Side-chain swaps in a minibinder against glyoxalase

The target is glyoxalase, with this sequence: MEDTNTVIKPTAPTSEDANLRFKKIDHIAIAVSNLDQAITFYSSQLGFTLQRRLNVAGKKTGMISAEMERDGLKFVLCQGTEPESQVSRLVAEFGPGVAHIALEVDEVEVAAKALAQRGLQFDTSVINGGSLKQIFSSRDPNSGMSFEFIERHGEQGFLEENVHELFAQLEKSGAY

The starting binder has this sequence: GMTPAQRREAESLVRQLQKRLSILKMLRRRLEEKIADLEADGMGESFRGMYLKMLLIETEQAIAKTQGMIARLRDALAQ

The two are predicted to dock like this:
Amino acid sequence: MEDTNTVIKPTAPTSEDANLRFKKIDHIAIAVSNLDQAITFYSSQLGFTLQRRLNVAGKKTGMISAEMERDGLKFVLCQGTEPESQVSRLVAEFGPGVAHIALEVDEVEVAAKALAQRGLQFDTSVINGGSLKQIFSSRDPNSGMSFEFIERHGEQGFLEENVHELFAQLEKSGAY
Amino acid sequence: GMTPAQRREAESLVRQLQKRLSILKMLRRRLEEKIADLEADGMGESFRGMYLKMLLIETEQAIAKTQGMIARLRDALAQ
Repeated sequence: MEDTNTVIKPTAPTSEDANLRFKKIDHIAIAVSNLDQAITFYSSQLGFTLQRRLNVAGKKTGMISAEMERDGLKFVLCQGTEPESQVSRLVAEFGPGVAHIALEVDEVEVAAKALAQRGLQFDTSVINGGSLKQIFSSRDPNSGMSFEFIERHGEQGFLEENVHELFAQLEKSGAY
Repeated sequence: GMTPAQRREAESLVRQLQKRLSILKMLRRRLEEKIADLEADGMGESFRGMYLKMLLIETEQAIAKTQGMIARLRDALAQ
């Protein structure tokens, strides 16, 4: 029998691919069976820090969530609060796992147009918050995957730190 | 009170926070619009609808925090 294994080499990007650049994974949303156990797993075994915990109320069902962060990596853990919630039904049918992956792009409107031309379907139009723009793809039935595409602008990442530092200085000098 | 350099820094921080606040308020409005669209389509309690509601809560918390920092800086500047 001849060996049929083949080495596959990546193709070089084209000029059309420049309009569709994925800069990084911004975050991963994960559907979990038990939020407290998942928080403990990510904190105790993987050293993530719980940044935020939210209770999101719907009309008939709810969701609880936890944002876990380490070294610039962000996981958003989500649990349905009722068996009837869609998050709970997804976990019951498919098991716990990745609900969506958020990809940072240069320009969401351009990326969405390019992705739509490739056949990607979207659940939302662009949510244009100015310095933060988002769009959400439909779930692919074969992979179970949906995507979020995020455009971020701004260097305000240090603003809270700069405010904190100013007040720390004032406190030490007795000026405040 | 503040040194002149600290005062200039505090004033600059207030301006930057006011810009952030304006942007956050626009994001809140856009999220509210998209949530309303999903609710009109019967999708308000879908995962997508609940995720956007989560983002709205986060945005509202960021607005409150930004307003608090502005107020705190303004109090310090008034000394």

All structures and outcomes here come from computation, not from laboratory measurement.

The first mutant carries Arg30Ser in the binder's first helix, a swap computed to be favorable. Arginine simply rests against target Asn128. Serine keeps that contact, adds one with target Ile127 and forms a hydrogen bond to the Asn128 backbone, while binder Lys34 gains a bond to the backbone of target Val126. A short polar side chain probably fits more closely against this target loop. The mutant becomes the working design.

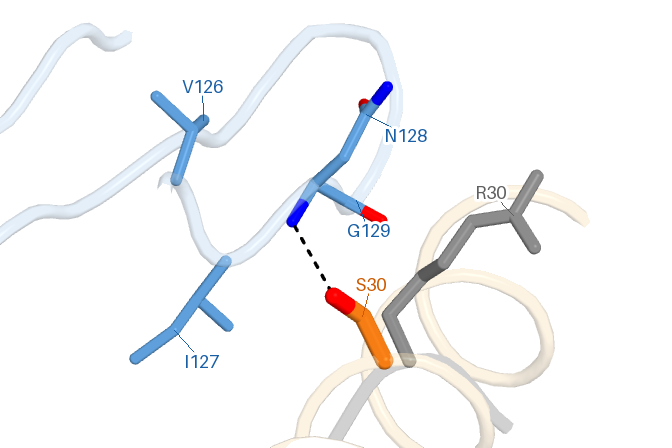
Arg30Ser beside target Val126 to Gly129, with the old side chain in gray, the new one in orange and target residues in blue. Each close-up shows one of several predicted models, with close polar atoms joined by dashes; the text follows the consensus of the predictions, so the two can differ.

Tyr51Arg, in the binder's second helix, is computed to be strongly unfavorable. Tyrosine hydrogen-bonds to target His27 and nestles against Cys78, His100 and Phe136 on the target's strands. Arginine keeps most of these partners and even forms a salt bridge with target Glu148, but it loses Cys78, and binder Met26 and Ser30 lose packing against the target loop. A flexible, charged chain seems a poor substitute for an aromatic ring in this partly nonpolar pocket. Tyr51 stays.

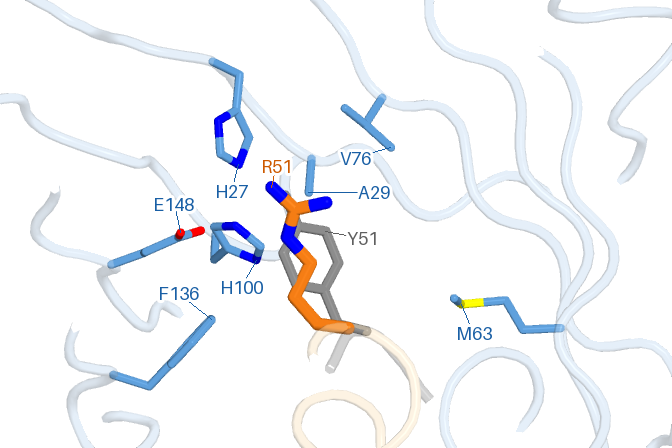
Tyr51Arg among target residues including His27, His100, Phe136 and Glu148.

For Ala10Gly, in the first helix, the computed effect is neutral. Both alanine and glycine only graze target Leu166, so the missing methyl group probably contributes little to the interface. Elsewhere, binder Leu13 picks up Leu166 and binder Ala76 loses target Tyr176. The working design keeps Ala10.

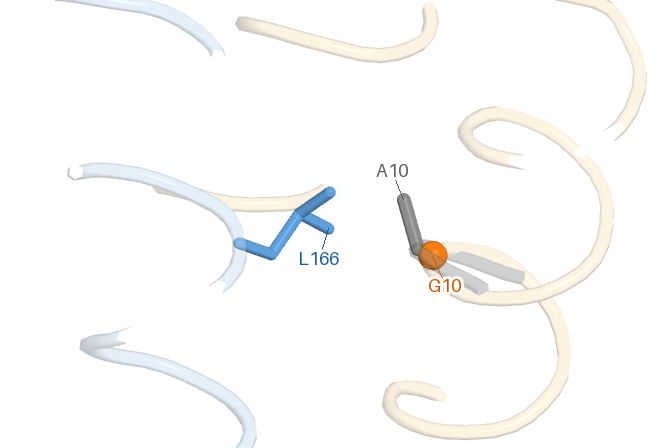
Ala10Gly next to target Leu166.

The mutant with Glu58Ala in the second helix is computed to fare about the same as the working design. Glutamate lies against target Arg52 and Leu54 and forms a salt bridge with the arginine, but it also sits near the like charge of target Glu67. Alanine retains only the packing against Arg52. Removing an attraction and a repulsion together may roughly balance out. The swap is not carried forward.

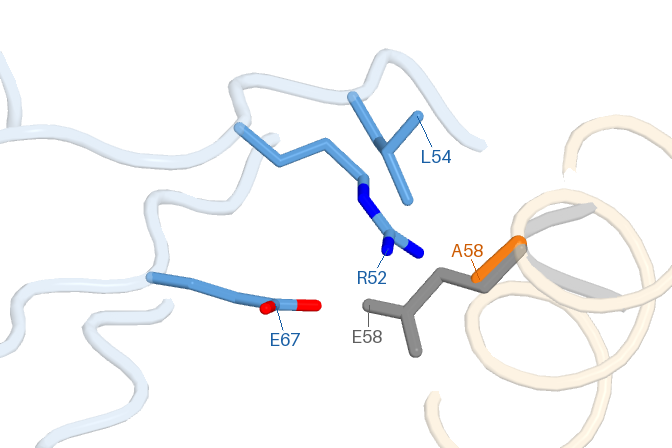
Glu58Ala with target Arg52, Leu54 and Glu67.

Leu52Met, also in the second helix, is computed to make little difference. Leucine touches target Ile127 and Phe136, whereas methionine touches Ile127 and target Thr124, which binder Arg48 no longer packs against. One hydrophobic, helix-friendly side chain apparently serves about as well as the other, and Leu52 remains.

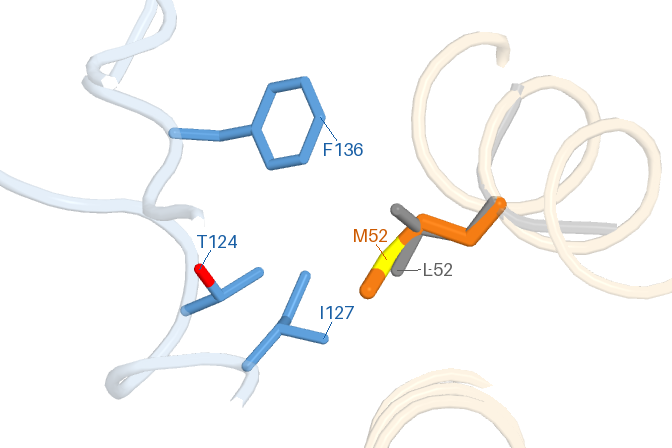
Leu52Met near target Thr124, Ile127 and Phe136.

At the same position, Leu52Pro is computed to be unfavorable by a large margin. Proline keeps target Ile127 and loses Phe136, but methionine loses Phe136 too without harm, so that alone is an unlikely cause. Proline lacks the backbone amide hydrogen that a helix uses for hydrogen bonding, and it may distort the binder. Consistent with a wider disturbance, binder Ser30 loses its bond to target Asn128 and binder Met26 loses target Gly129. The swap is dropped.

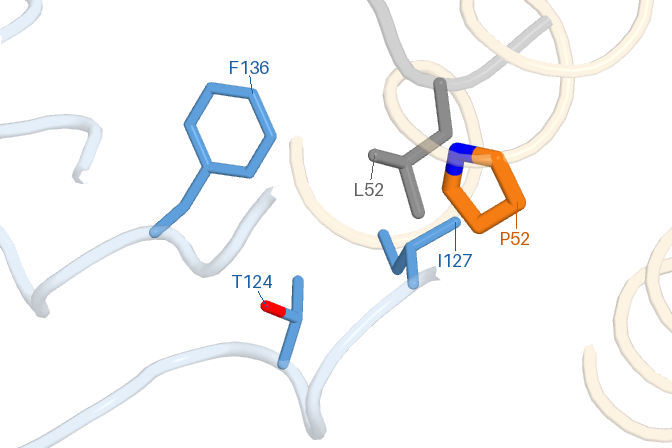
Leu52Pro with target Thr124, Ile127 and Phe136.

Gly1Met, at the binder's amino terminus, is computed to be neutral. Glycine hardly reaches target Ala175, and the much longer methionine does no more. Extra hydrophobic bulk seems to find nothing to settle against at this edge, so the working design is unchanged.

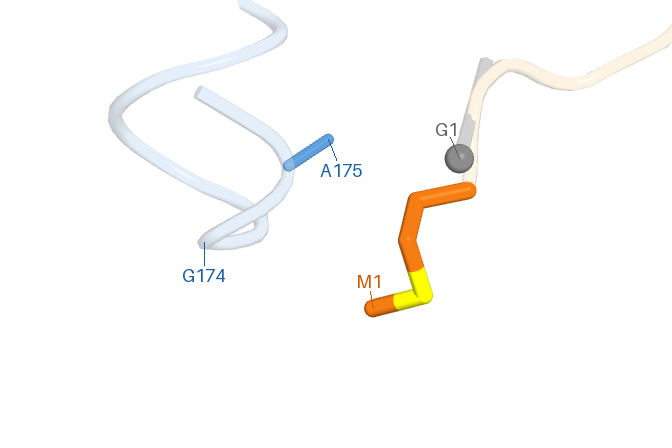
Gly1Met beside target Gly174 and Ala175.

With Lys34Asn in the first helix, the computed outcome is favorable. Lysine lies along target Ser125 and Ile127 and bonds to the backbone of target Val126. Asparagine keeps the Ile127 contact and instead hydrogen-bonds to both the backbone and the side chain of Ser125. Its compact amide can both donate and accept hydrogen bonds, which plausibly holds this loop better than a long, mobile lysine does. Asn34 joins Ser30 in the working design.

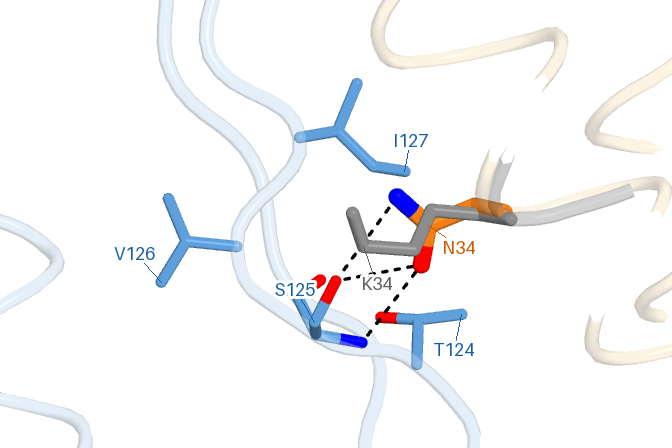
Lys34Asn along target Thr124, Ser125, Val126 and Ile127.

Arg48Asn, early in the second helix, is computed to leave the design about level. Arginine forms a salt bridge with target Asp123, touches target Thr124 and Phe136, and hydrogen-bonds to target Ser146 and the Ser137 backbone. Asparagine preserves the Phe136 and Ser137 contacts and reaches Asp123 through a hydrogen bond, while binder Leu38 also comes against Asp123. These contacts may make up for those lost. Arg48 is retained.

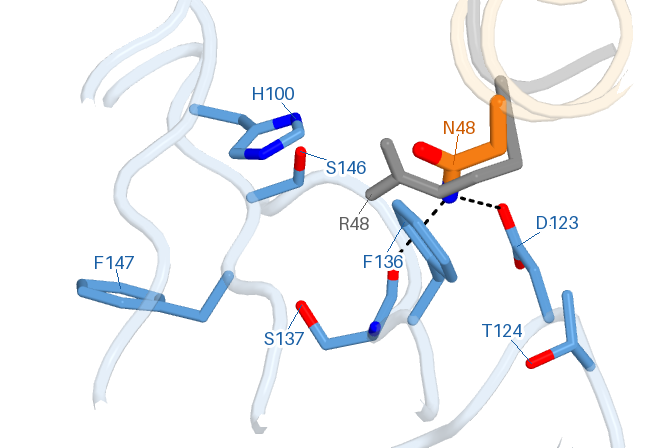
Arg48Asn among target residues including Asp123, Thr124, Phe136, Ser137 and Ser146.

The swap Arg20Val, in the first helix, is computed to be strongly unfavorable. In the working design, arginine leans on target Leu159 and forms salt bridges with target Glu155 and Glu160. The mutant cannot be placed reliably on the target, so its contacts are unknown. Valine is short, uncharged and less suited to a helix, and any of these properties could contribute. Arg20 stays.

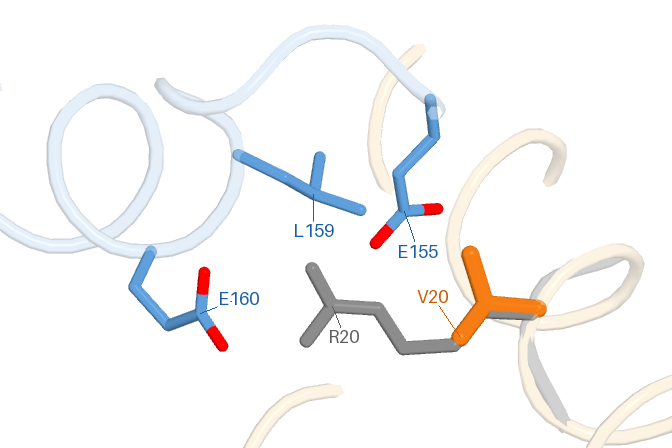
Arg20Val, overlaid on the working design's pose, with target Glu155, Leu159 and Glu160.

Met54Trp, in the second helix, is computed to be unfavorable. Methionine fits a hydrophobic patch formed by target Val56, Met63 and Val76. Tryptophan keeps the valines and adds target Leu54 and a hydrogen bond to target Ser65, but it gives up Met63, and the salt bridge from binder Glu39 to target Lys59 disappears. The large, rigid ring may fit this patch less well than a pliable chain, despite its new partners. The working design keeps Met54.

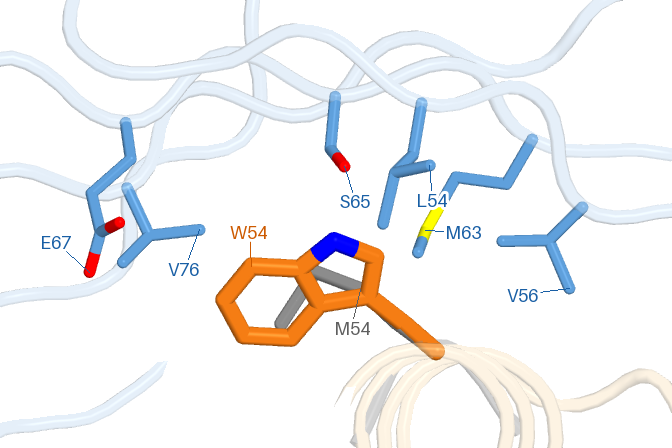
Met54Trp facing target residues including Leu54, Val56, Met63, Ser65 and Val76.

For Tyr51Thr, the computed result is unfavorable. Threonine touches only target Phe136, giving up tyrosine's hydrogen bond to target His27 and its packing with target Val76, Cys78 and His100. Binder Glu39 also loses its salt bridge to target Lys59. Taken with the arginine mutant, this suggests that the pocket needs both the reach and the flat, uncharged ring of tyrosine, which stays in place.

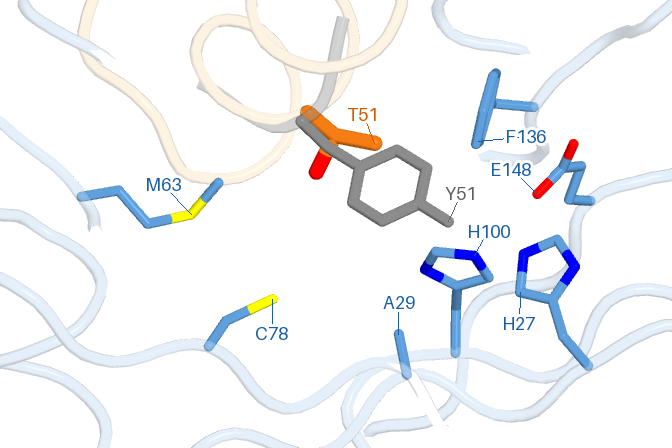
Tyr51Thr among target residues including His27, Cys78, His100 and Phe136.

Back in the first helix, Ser30Trp is computed to be unfavorable. Tryptophan still touches target Ile127 and Asn128, but serine's hydrogen bond to the Asn128 backbone is gone, and binder Tyr51 loses target Val76. Neighboring binder residues gain some packing along the loop without making up the difference. Since arginine also lacks the backbone bond, a small side chain that can make it seems the better match. Ser30 is kept.

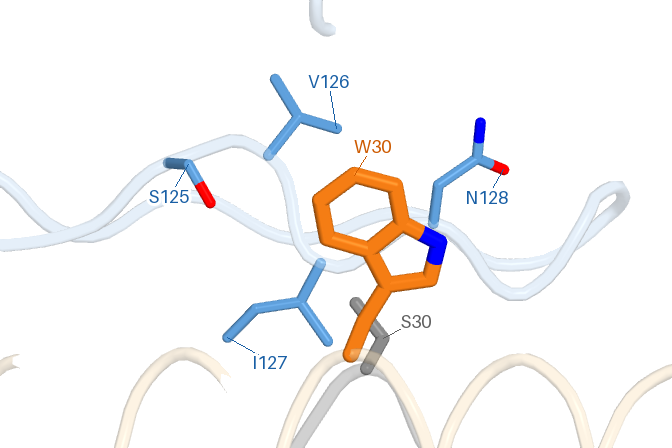
Ser30Trp beside target Ser125, Val126, Ile127 and Asn128.

Lys53Gln, in the second helix, has a neutral computed effect. Both side chains merely skim target Val56, Ala57 and Gly58, and lysine has no salt bridge with the target to lose. The charge appears to matter little here, and the swap is left behind.

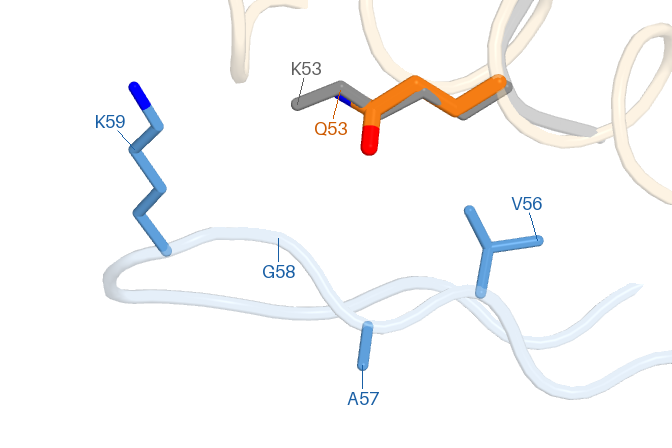
Lys53Gln near target Val56, Ala57, Gly58 and Lys59.

The mutant with Ile23Asp in the first helix is computed to be favorable. Isoleucine only brushes target Gly129 and Ser131, whereas aspartate sits against Gly129 and hydrogen-bonds to Ser131. A short hydrogen-bond acceptor probably suits this glycine- and serine-rich stretch better than a hydrocarbon does. Elsewhere, binder Lys65 gains contact with target Glu160, and binder Arg20 loses its salt bridge to target Glu155. Asp23 enters the working design.

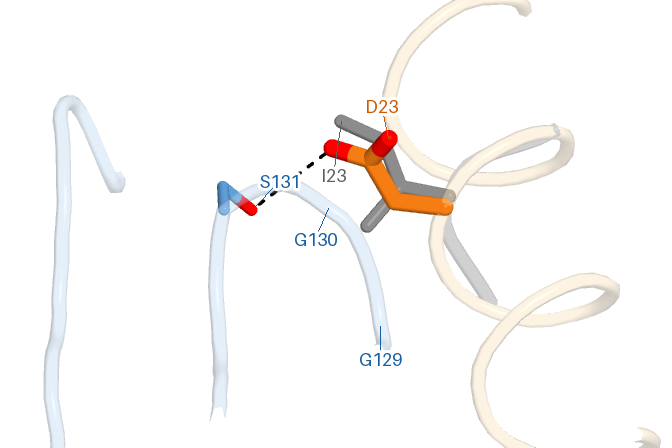
Ile23Asp with target Gly129, Gly130 and Ser131.

The best design of the series combines Ile23Asp, Arg30Ser and Lys34Asn. It is computed to be far more favorable than the start, and its interface is predicted with confidence.

Its sequence is: GMTPAQRREAESLVRQLQKRLSDLKMLRRSLEENIADLEADGMGESFRGMYLKMLLIETEQAIAKTQGMIARLRDALAQ

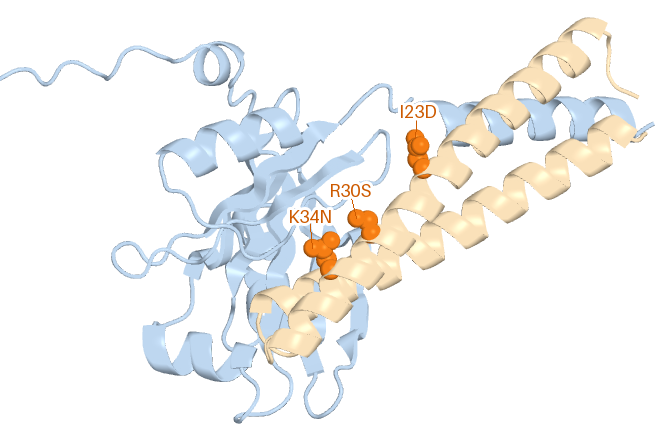
The whole final complex, with the target in pale blue, the binder in pale orange and the side chains of binder Asp23, Ser30 and Asn34 as orange spheres.

Against this target, the predictions favor short polar side chains where the binder's first helix follows the target loop from Ser125 to Ser131. Binder Asp23, Ser30 and Asn34 each hydrogen-bond to that loop, and the larger residues compared with them do less well. Nearby, binder position 20 favors arginine over valine, although in the final model it keeps only its packing against target Leu159, so salt bridges may not be the reason.

On the second helix, the predictions favor an aromatic Tyr51 reaching target His27, His100 and Phe136, a flexible hydrophobic Met54 against target Val56, Met63 and Val76, and leucine or methionine at position 52. Binder positions 1, 10, 48, 53 and 58 tolerate the swaps tried, with no clear gain. The modelled interface also includes binder Glu45 on the target loop around Lys59, binder Phe47 against target Val87, and binder Leu13, Leu17, Met69 and Leu73 along the target helix from Leu159 to Phe167, though no mutant tests them.

The swaps to avoid most, by these predictions, are valine at binder position 20, arginine at 51 and proline at 52, followed by threonine at 51 and bulky tryptophan at 30 or 54.